User: The target is the PpiC domain of foldase protein PrsA 1 from Lactobacillus johnsonii.

Target sequence: QPEVTVQHILVSKKSTAEDVIKQLQDGGDFKKLAKKYSTDTATKNDAGKLPAFDSTDSTLDSSFKTAAFKLKTGEITTTPVKTQYGYHVIKMIK

Starting antibody Fv, with heavy (HC) and light (LC) chains each numbered sequentially: VH: QVQLVQSGAEVKKPGASVKVSCKAFGYTFTKSAIHWVRQAPGQGLEWVGWIFIYYGKTRYAQKFQGRVTMTRDTSISTAYMELSRLRSDDTAVYYCARSEGMFAPEMDSWGQGTMVTVSS VL: DIQMTQSPSSVSASVGDRVTIACQASQYVNEILNWYQQRPGKAPQLLIYKASTLQSGVPSRFSGSGSGTDFTLTINSLQPEDFATYYCQQAYDLPFTFGGGTKLEIK

Backbone model:
């Protein structure tokens, strides 16, 4: 099964996630935006980088995995991805 | 019902090491992180570090970096904290605490605590 | 490290009183602020997370508010079982840090 590595920014409000997406689309720096906005303490100061995962990872929400696996290298989600933790903006690394 | 059961009290001499265990019941152990938090007698709470159980990834408070190792054994749903080169100011109750998943850092269930006494 | 300052360090109150405990972070912590209750000789218990969300099983007389750097825990209509030490804790940046505690005593 293909393994992927992504960055993400987690926020509590959909409107905040939409703001982050807009800033990224306008050339914003993912690392700086993760540090500024993300509520995911484990990754916010590491550019939002998650451990590599494949489709069998049971610790990640299915909506998160589905959105991540649709991305090509360097792409970001253009619609906030909802999980039980809030709203994610996801960028595919590899 | 979630429960964390810790190993018993330890008395150690300065320079020794201690390894405290934390056995989890009542939930899917691999979908959690385990924190370690200590409380010196009559003092407040101090975060030592955490381990994400599924990946085995750890993060430690800087003051403990190089002296603490957090591990787990998923086959027996048990997390461990080992603290080396013990000093008298390491005397404290050491708690393990669970947080749910990768993205929820609040410590929603706590073990009963393990007293570690370091004296010469 | 983000320092968490609680005030007051102790408060004396009667059953039925309303008590407010303040917690101030030395840096911005968004809403990633938790409150714990610790009864003597016991482990802490989570009361509130994300500044204002009650943990399951916590009575509705407990409430939390605030964001950024200034947070409050409010206990409406104190009950005998509420006499304990209360800690705030930021979980926004590593290392996680706790306030110094507020001891709530019976008057």
């Amino acid at each position: 099964q293909p393994e992927v590595t992504v960055q993400h920014i987690l926020v509590s409000k959909k409107s905040t996630a939409e703001d982050v997406i807009k800033q990224l689309q306008d050339g914003g720096d993912f690392k700086k935006l993760a540090k500024k906005y993300s509520t995911d303490t484990a990754t916010k100061n590491d550019a939002g980088k998650l451990p590599a995962f494949d489709s069998t990872d049971s610790t990640l929400d299915s909506s998160f995995k589905t959105a991540a696996f649709k991305l090509k290298t360097g792409e970001i989600t253009t619609t906030p991805v909802k999980t039980q933790y809030g709203y994610h903006v996801i960028k595919m690394i590899k | 019902q979630v429960q964390l059961v810790q190993s018993g009290a330890e008395v150690k001499k300065p320079g020794a090491s201690v390894k405290v265990s934390c056995k989890a019941f009542g939930y899917t152990f691999t979908k959690s992180a385990i924190h370690w938090v200590r409380q010196a007698p009559g003092q407040g709470l101090e975060w030592v570090g955490w381990i994400f159980i599924y990946y085995g990834k750890t993060r430690y408070a800087q003051k403990f970096q190089g002296r603490v190792t957090m591990t787990r054994d998923t086959s027996i749903s048990t997390a461990y904290m080992e603290l080396s080169r013990l000093r008298s100011d390491d005397t404290a109750v050491y708690y393990c605490a669970r947080s749910e998943g990768m993205f929820a850092p609040e410590m929603d269930s706590w073990g009963q605590g393990t007293m570690v006494t370091v004296s010469s | 490290d983000i320092q968490m300052t609680q005030s007051p360090s102790s408060v004396s109150a009667s059953v039925g009183d309303r008590v407010t405990i303040a917690c101030q972070a030395s840096q911005y912590v968004n809403e990633i602020l938790n409150w714990y209750q610790q009864r003597p000789g016991k482990a802490p218990q989570l009361l509130i997370y994300k500044a204002s969300t009650l943990q399951s099983g916590v009575p509705s007389r407990f409430s939390g508010s605030g964001s950024g750097t200034d947070f409050t825990l409010t206990i409406n209509s104190l009950q005998p079982e509420d006499f304990a030490t209360y800690y705030c804790q930021q979980a926004y940046d590593l290392p996680f840090t706790f306030g110094g505690g507020t001891k709530l005593e019976i008057k």

Reply: The structures and binding effects described here, however plausible, are computed rather than measured.

User: Does the HC A104S mutant gain or lose affinity?

Reply: Neither; predicted affinity is about unchanged. This CDR-H3 residue rests against target Y85 as either alanine or serine, so the added hydroxyl seems to matter little.

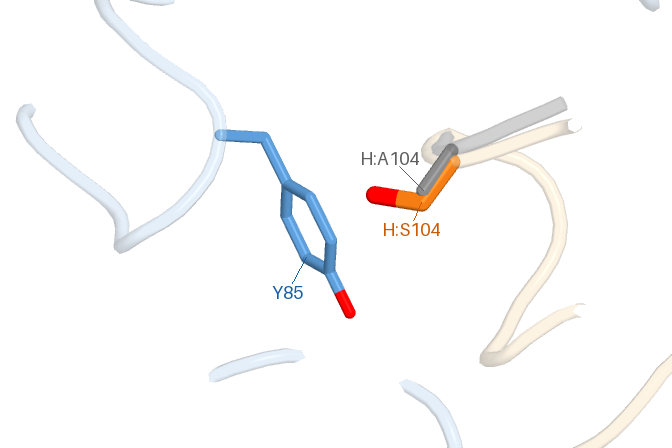
HC A104S beside target Y85, with the old side chain gray, the new one orange and the target's residues blue. Dashes in these pictures mark polar contacts in a single prediction; a bond that most other predictions lack is treated as absent in the text.

User: Would LC Y92D count as an affinity-maturing edit?

Reply: No, predicted affinity stays flat. In CDR-L3, tyrosine lies against target K44, whereas aspartate forms a salt bridge with it. The charge pairing may roughly repay the loss of the ring.

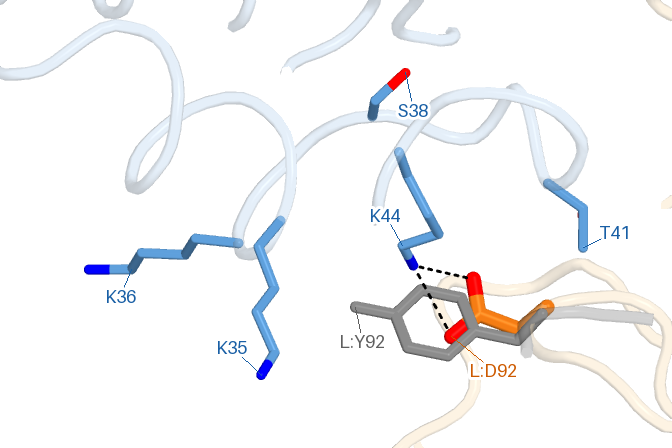
LC Y92D with target K36, S38, T41 and K44.

User: If HC E106P + LC E31F + LC A91S were the only difference from the current lead, would binding stay the same?

Reply: No, it is predicted to decrease. LC F31 in CDR-L1 gains contact with target Q84, but LC 91 in CDR-L3 loses its backbone hydrogen bond to target T41, and the antibody shifts. HC 106 in CDR-H3 has no stable contact either way. No single edit can be blamed.

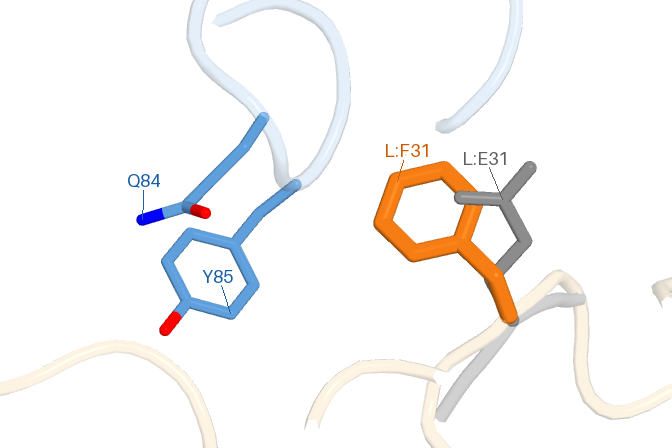
LC E31F near target Q84 and Y85, with the old binder overlaid on the new pose.

User: In short, what is the expected effect of HC E100K?

Reply: Essentially none is expected. The CDR-H3 glutamate only grazes target Y85, and lysine finds no lasting partner, which may explain why reversing the charge is tolerated.

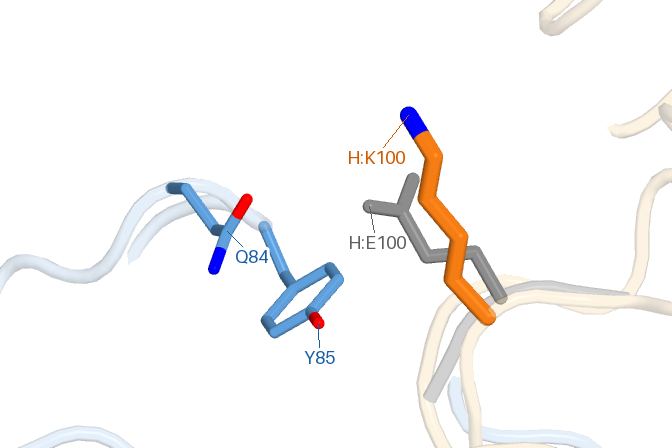
HC E100K near target Q84 and Y85.

User: What happens to binding if we go with LC F96H?

Reply: Modelled binding gets weaker. Both rings sit against target T41 from CDR-L3, but LC L94 loses its contact with that threonine, while HC contacts rearrange. The more polar histidine may suit this spot less well.

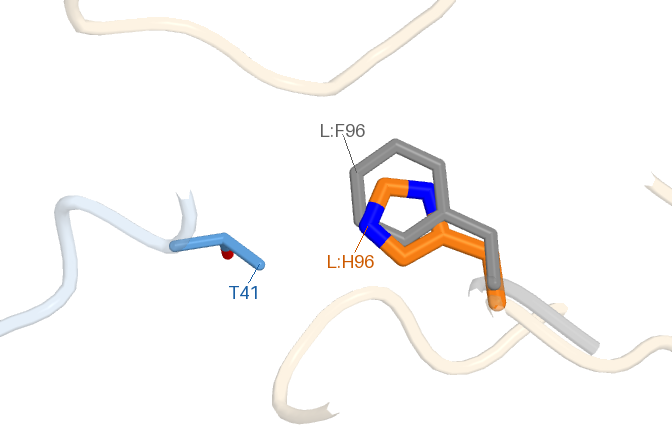
LC F96H beside target T41.

User: Relative to the current lead, is HC F103Y a tighter or looser binder?

Reply: Much looser, by prediction. The CDR-H3 phenylalanine nestles among target H8, L10, D40, L50, L60, Y85 and H88, whereas the mutant cannot be placed reliably. That pocket plausibly lacks the room or a suitable partner for a buried hydroxyl.

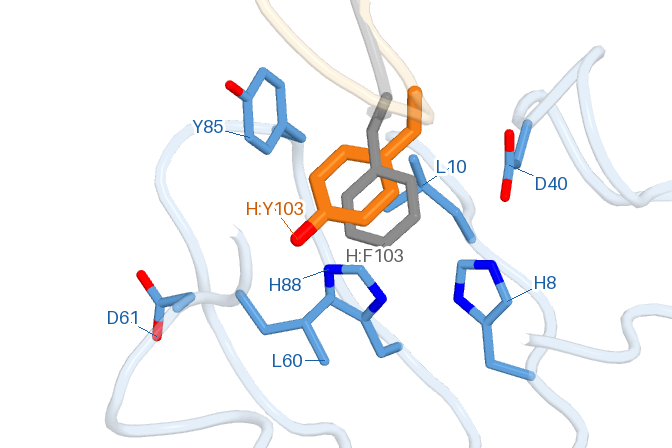
HC F103Y among target H8, L10, D40, L60, Y85 and H88.

User: Does HC A33V + HC S99W + LC D93T gain or lose affinity?

Reply: It loses a great deal of predicted affinity. In the current lead, LC D93 of CDR-L3 makes a salt bridge with target K44 and a hydrogen bond to target N45, while HC A33 (CDR-H1) and HC S99 (CDR-H3) make no stable contact. The mutant has no trustworthy pose, so lost polar bonds and crowding by larger side chains are only possibilities.

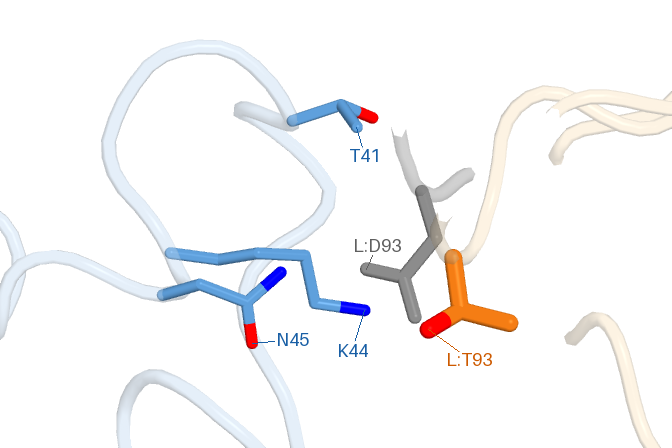
LC D93T with target T41, K44 and N45.

User: Would HC T30S + LC Y92S + LC L94H mature affinity?

Reply: No, computed affinity stays flat. LC S92 hydrogen-bonds to target K44 where tyrosine leaned on it, and LC H94 keeps leucine's contact with target T41. HC 30 in CDR-H1 remains at the fringe, near target T59. These look like even exchanges.

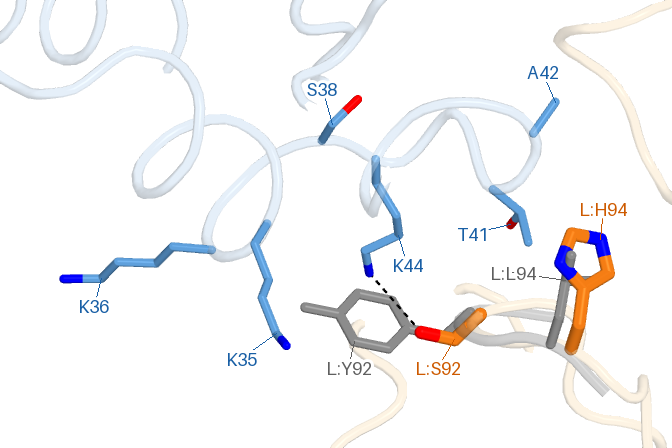
LC Y92S + LC L94H with target T41, A42 and K44.

User: With HC M102R as the only difference, would binding stay the same?

Reply: No, it is predicted to increase greatly, and this mutant becomes the current lead. The CDR-H3 methionine only brushes the target. Arginine forms a salt bridge with target D57, hydrogen-bonds to target T59 and lies against target T59 and L60, while its backbone bonds to target Y85. A long side chain with a positive tip appears well matched to this acidic, polar patch.

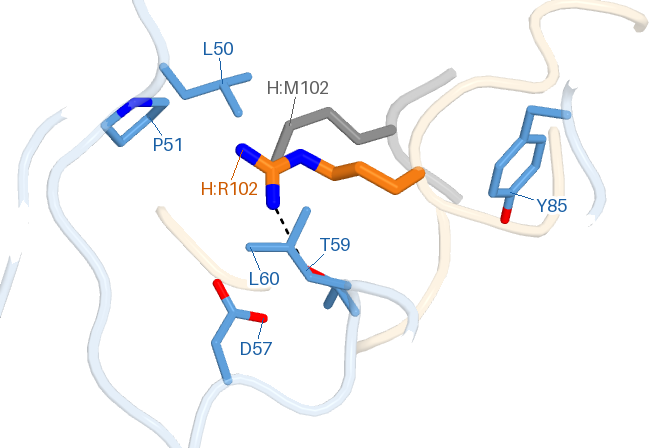
HC M102R with target D57, T59, L60 and Y85.

User: Briefly, what should HC G56D + HC R102M + HC A104S do to binding?

Reply: It is expected to diminish binding. Methionine at HC 102 touches target A42 but gives up arginine's bonds to target D57, T59 and Y85. HC 56 in CDR-H2 makes no stable contact, and HC 104 still meets target Y85. The reversion is the likeliest cause, given the effect of HC M102R alone.

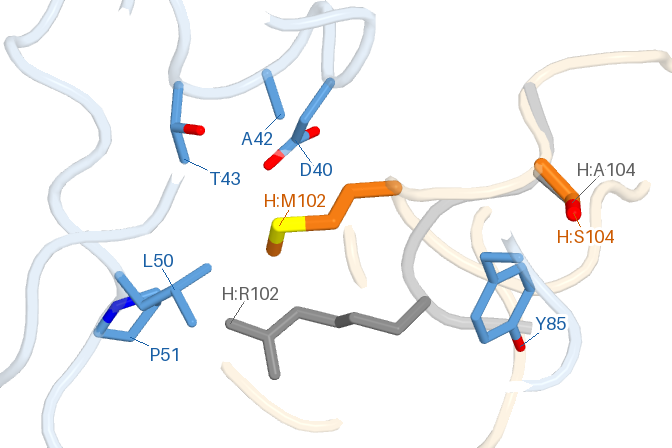
HC R102M + HC A104S near target A42, L50 and Y85, with the old binder overlaid on the new pose.

User: What happens if we go with HC S99Q + HC G101D + LC F96L?

Reply: Predicted binding improves slightly, and all three edits enter the current lead. In CDR-H3, HC D101 touches and hydrogen-bonds to target Y85, which glycine hardly reached, although HC R102 and HC A104 lose their contacts with it. HC Q99 has no stable target contact, and LC L96 only skims target T41. The credit cannot be divided.

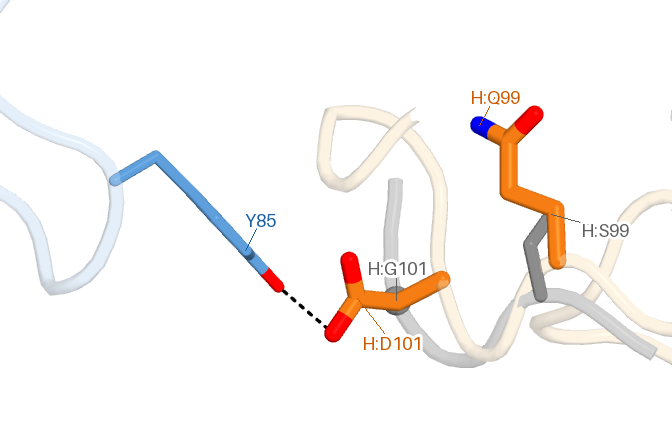
HC G101D + HC S99Q near target Y85.

User: Is HC D101Y tighter or looser than the current lead?

Reply: Tighter, as modelled, so it becomes the current lead. Tyrosine drops the hydrogen bond to target Y85 but still lies against it. Contact between aromatic rings may be worth more here than that bond.

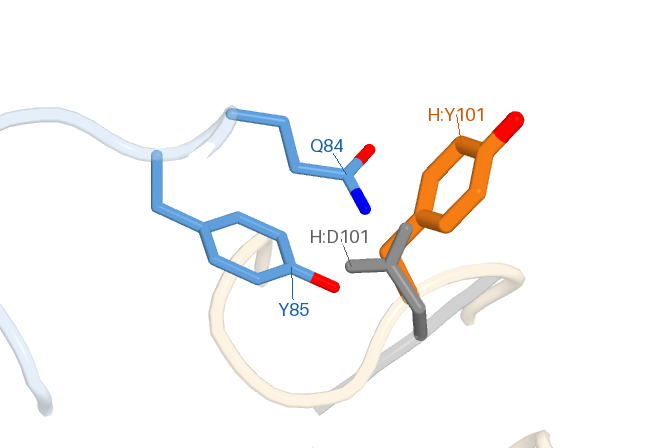
HC D101Y with target Q84 and Y85.

User: Does HC R102F gain or lose affinity?

Reply: It is predicted to lose affinity sharply. Arginine's bonds to target D57 and T59 disappear, phenylalanine settles against target L50 and P51, and the antibody adopts a different pose. As with methionine, hydrophobic bulk seems a poor substitute for the charged group.

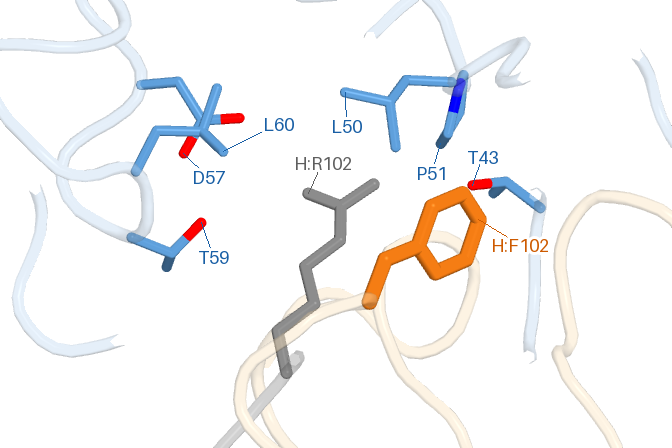
HC R102F with target L50, P51, D57 and T59.

User: Would HC W50S + HC Y101S + LC D93H be affinity-maturing?

Reply: No, modelled affinity stays level. HC 50 in CDR-H2 loses contact with target T41 and A42, while HC S101 still meets target Y85. LC H93 keeps the hydrogen bond to target N45 and adds contact with target K44, and HC R59 gains a salt bridge with target D46. Gains may offset losses.

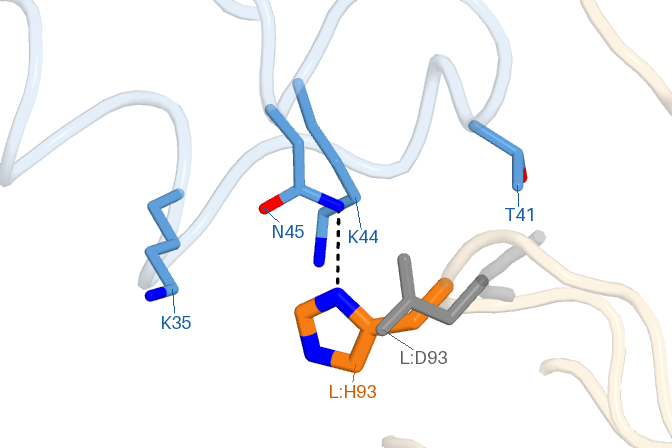
LC D93H with target K35, T41, K44 and N45.

User: If HC Y55W were the only change, would binding hold steady?

Reply: No, it is predicted to fall steeply. The CDR-H2 tyrosine rests on target P51 and hydrogen-bonds to target D57. Tryptophan is larger and lacks the hydroxyl, either of which could matter, but the mutant's placement is too uncertain to tell.

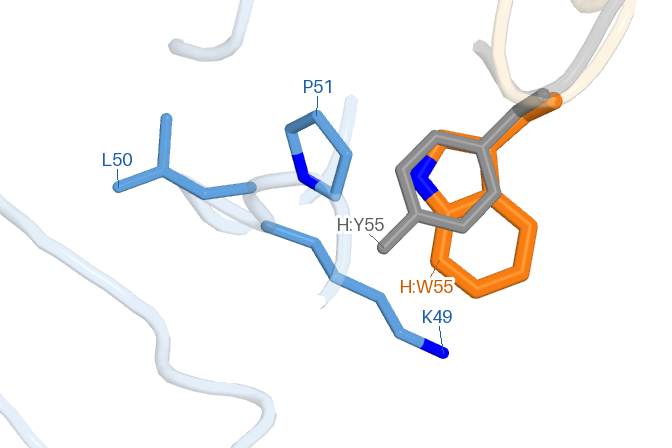
HC Y55W near target K49, L50 and P51, with the old binder overlaid on the new pose.

User: What is the expected effect of LC Y92K?

Reply: It is expected to diminish binding greatly. Tyrosine hydrogen-bonds to the backbone of target K36 and lies against target K44. Lysine instead puts a positive charge near target K44. Repulsion is a reasonable inference, since aspartate and serine also remove the ring yet are tolerated in earlier mutants.

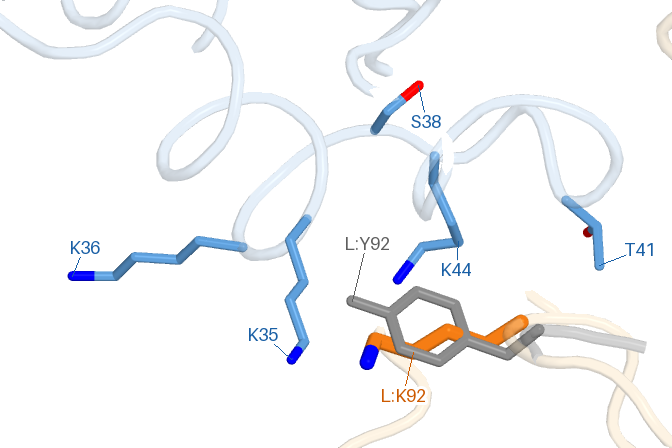
LC Y92K with target K35, K36 and K44.

User: What happens to binding with HC F103P?

Reply: It gets far weaker in the prediction. Proline removes the ring from the pocket around target H8, L10 and H88, and may also distort CDR-H3. No dependable bound structure emerges.

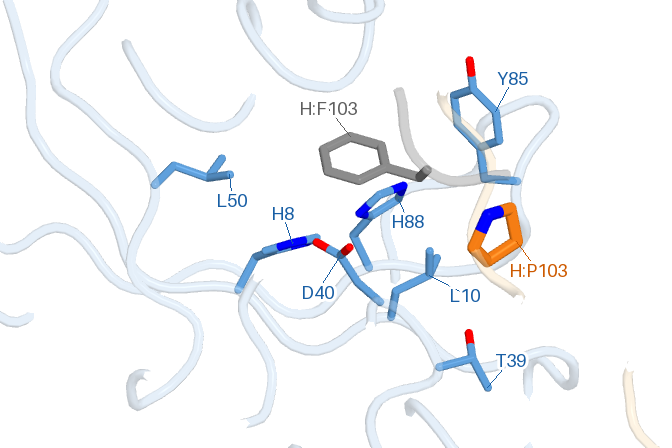
HC F103P among target H8, L10, D40, L50, Y85 and H88.

User: Against the current lead, is LC Y92W tighter or looser?

Reply: It is predicted to be tighter and becomes the current lead. Tryptophan gives up the hydrogen bond to target K36 but spreads across target K36, Y37, S38, T39 and K44. Its broader ring probably covers this surface more fully.

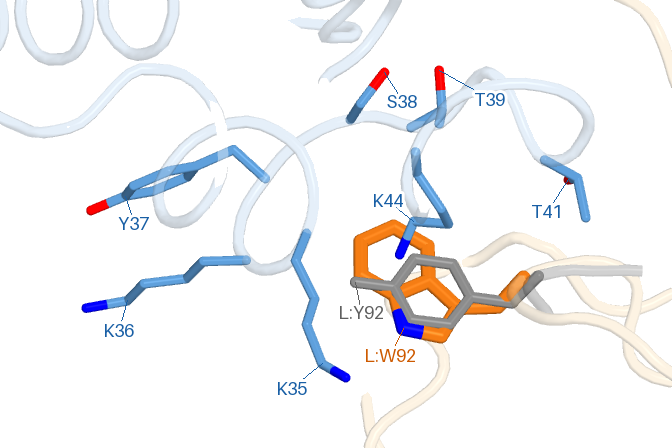
LC Y92W with target K36, Y37, S38, T39 and K44.

User: Does HC G56D alone gain or lose affinity?

Reply: Neither; computed affinity is about the same, so the edit is not kept. Neither residue holds a contact with the target. Elsewhere, HC R102 loses its salt bridge with target D57 and its contact with target L60, and LC W92 leaves target Y37. The contacts do not explain why this costs so little.

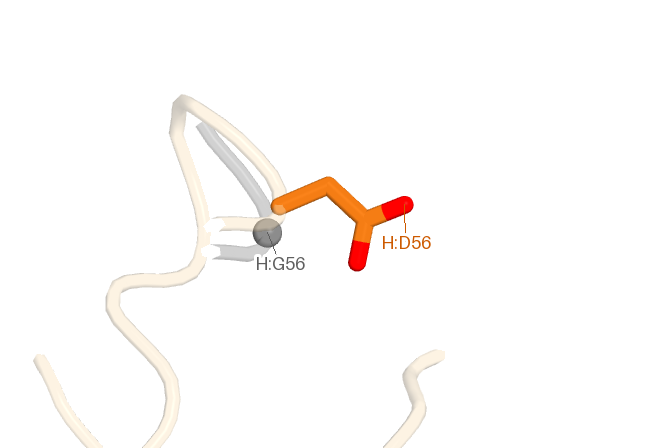
HC G56D, with no target residue close enough to be drawn.

User: Which design is best overall?

Reply: The one carrying HC S99Q + HC G101Y + HC M102R + LC Y92W + LC F96L. It is predicted to bind far better than the start, with a confidently modelled interface.

Final sequence: VH: QVQLVQSGAEVKKPGASVKVSCKAFGYTFTKSAIHWVRQAPGQGLEWVGWIFIYYGKTRYAQKFQGRVTMTRDTSISTAYMELSRLRSDDTAVYYCARQEYRFAPEMDSWGQGTMVTVSS VL: DIQMTQSPSSVSASVGDRVTIACQASQYVNEILNWYQQRPGKAPQLLIYKASTLQSGVPSRFSGSGSGTDFTLTINSLQPEDFATYYCQQAWDLPLTFGGGTKLEIK

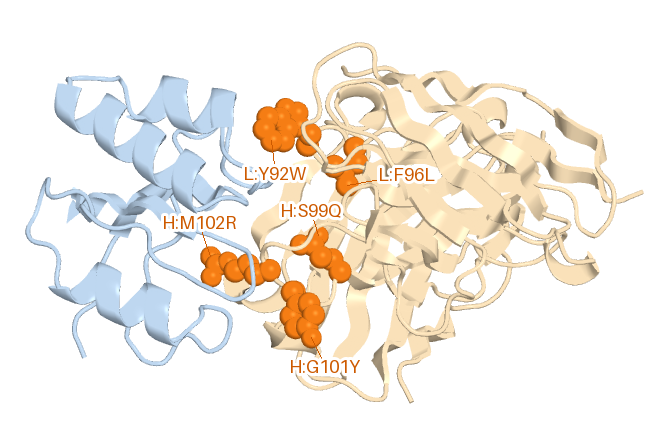
The whole final complex, with the target pale blue, the binder pale orange and side chains that differ from the start as orange spheres.

User: What does this target want from a binder?

Reply: The predictions favor an interface centered on CDR-H3: phenylalanine at HC 103 in the pocket around target H8, L10 and H88, arginine at HC 102 reaching target D57 and T59, and tyrosine at HC 101 against target Y85. Around that core, they favor tyrosine at HC 55 by target P51 and D57, and tryptophan at LC 92 across target K36 to T39 and K44. More tentatively, they favor a nonpolar residue at LC 96, the backbone bond from LC A91 to target T41, and a hydrogen-bonding partner for target N45 at LC 93.

They argue against tyrosine or proline at HC 103, hydrophobic replacements at HC 102, tryptophan at HC 55, histidine at LC 96 and a positive charge at LC 92, next to target K44.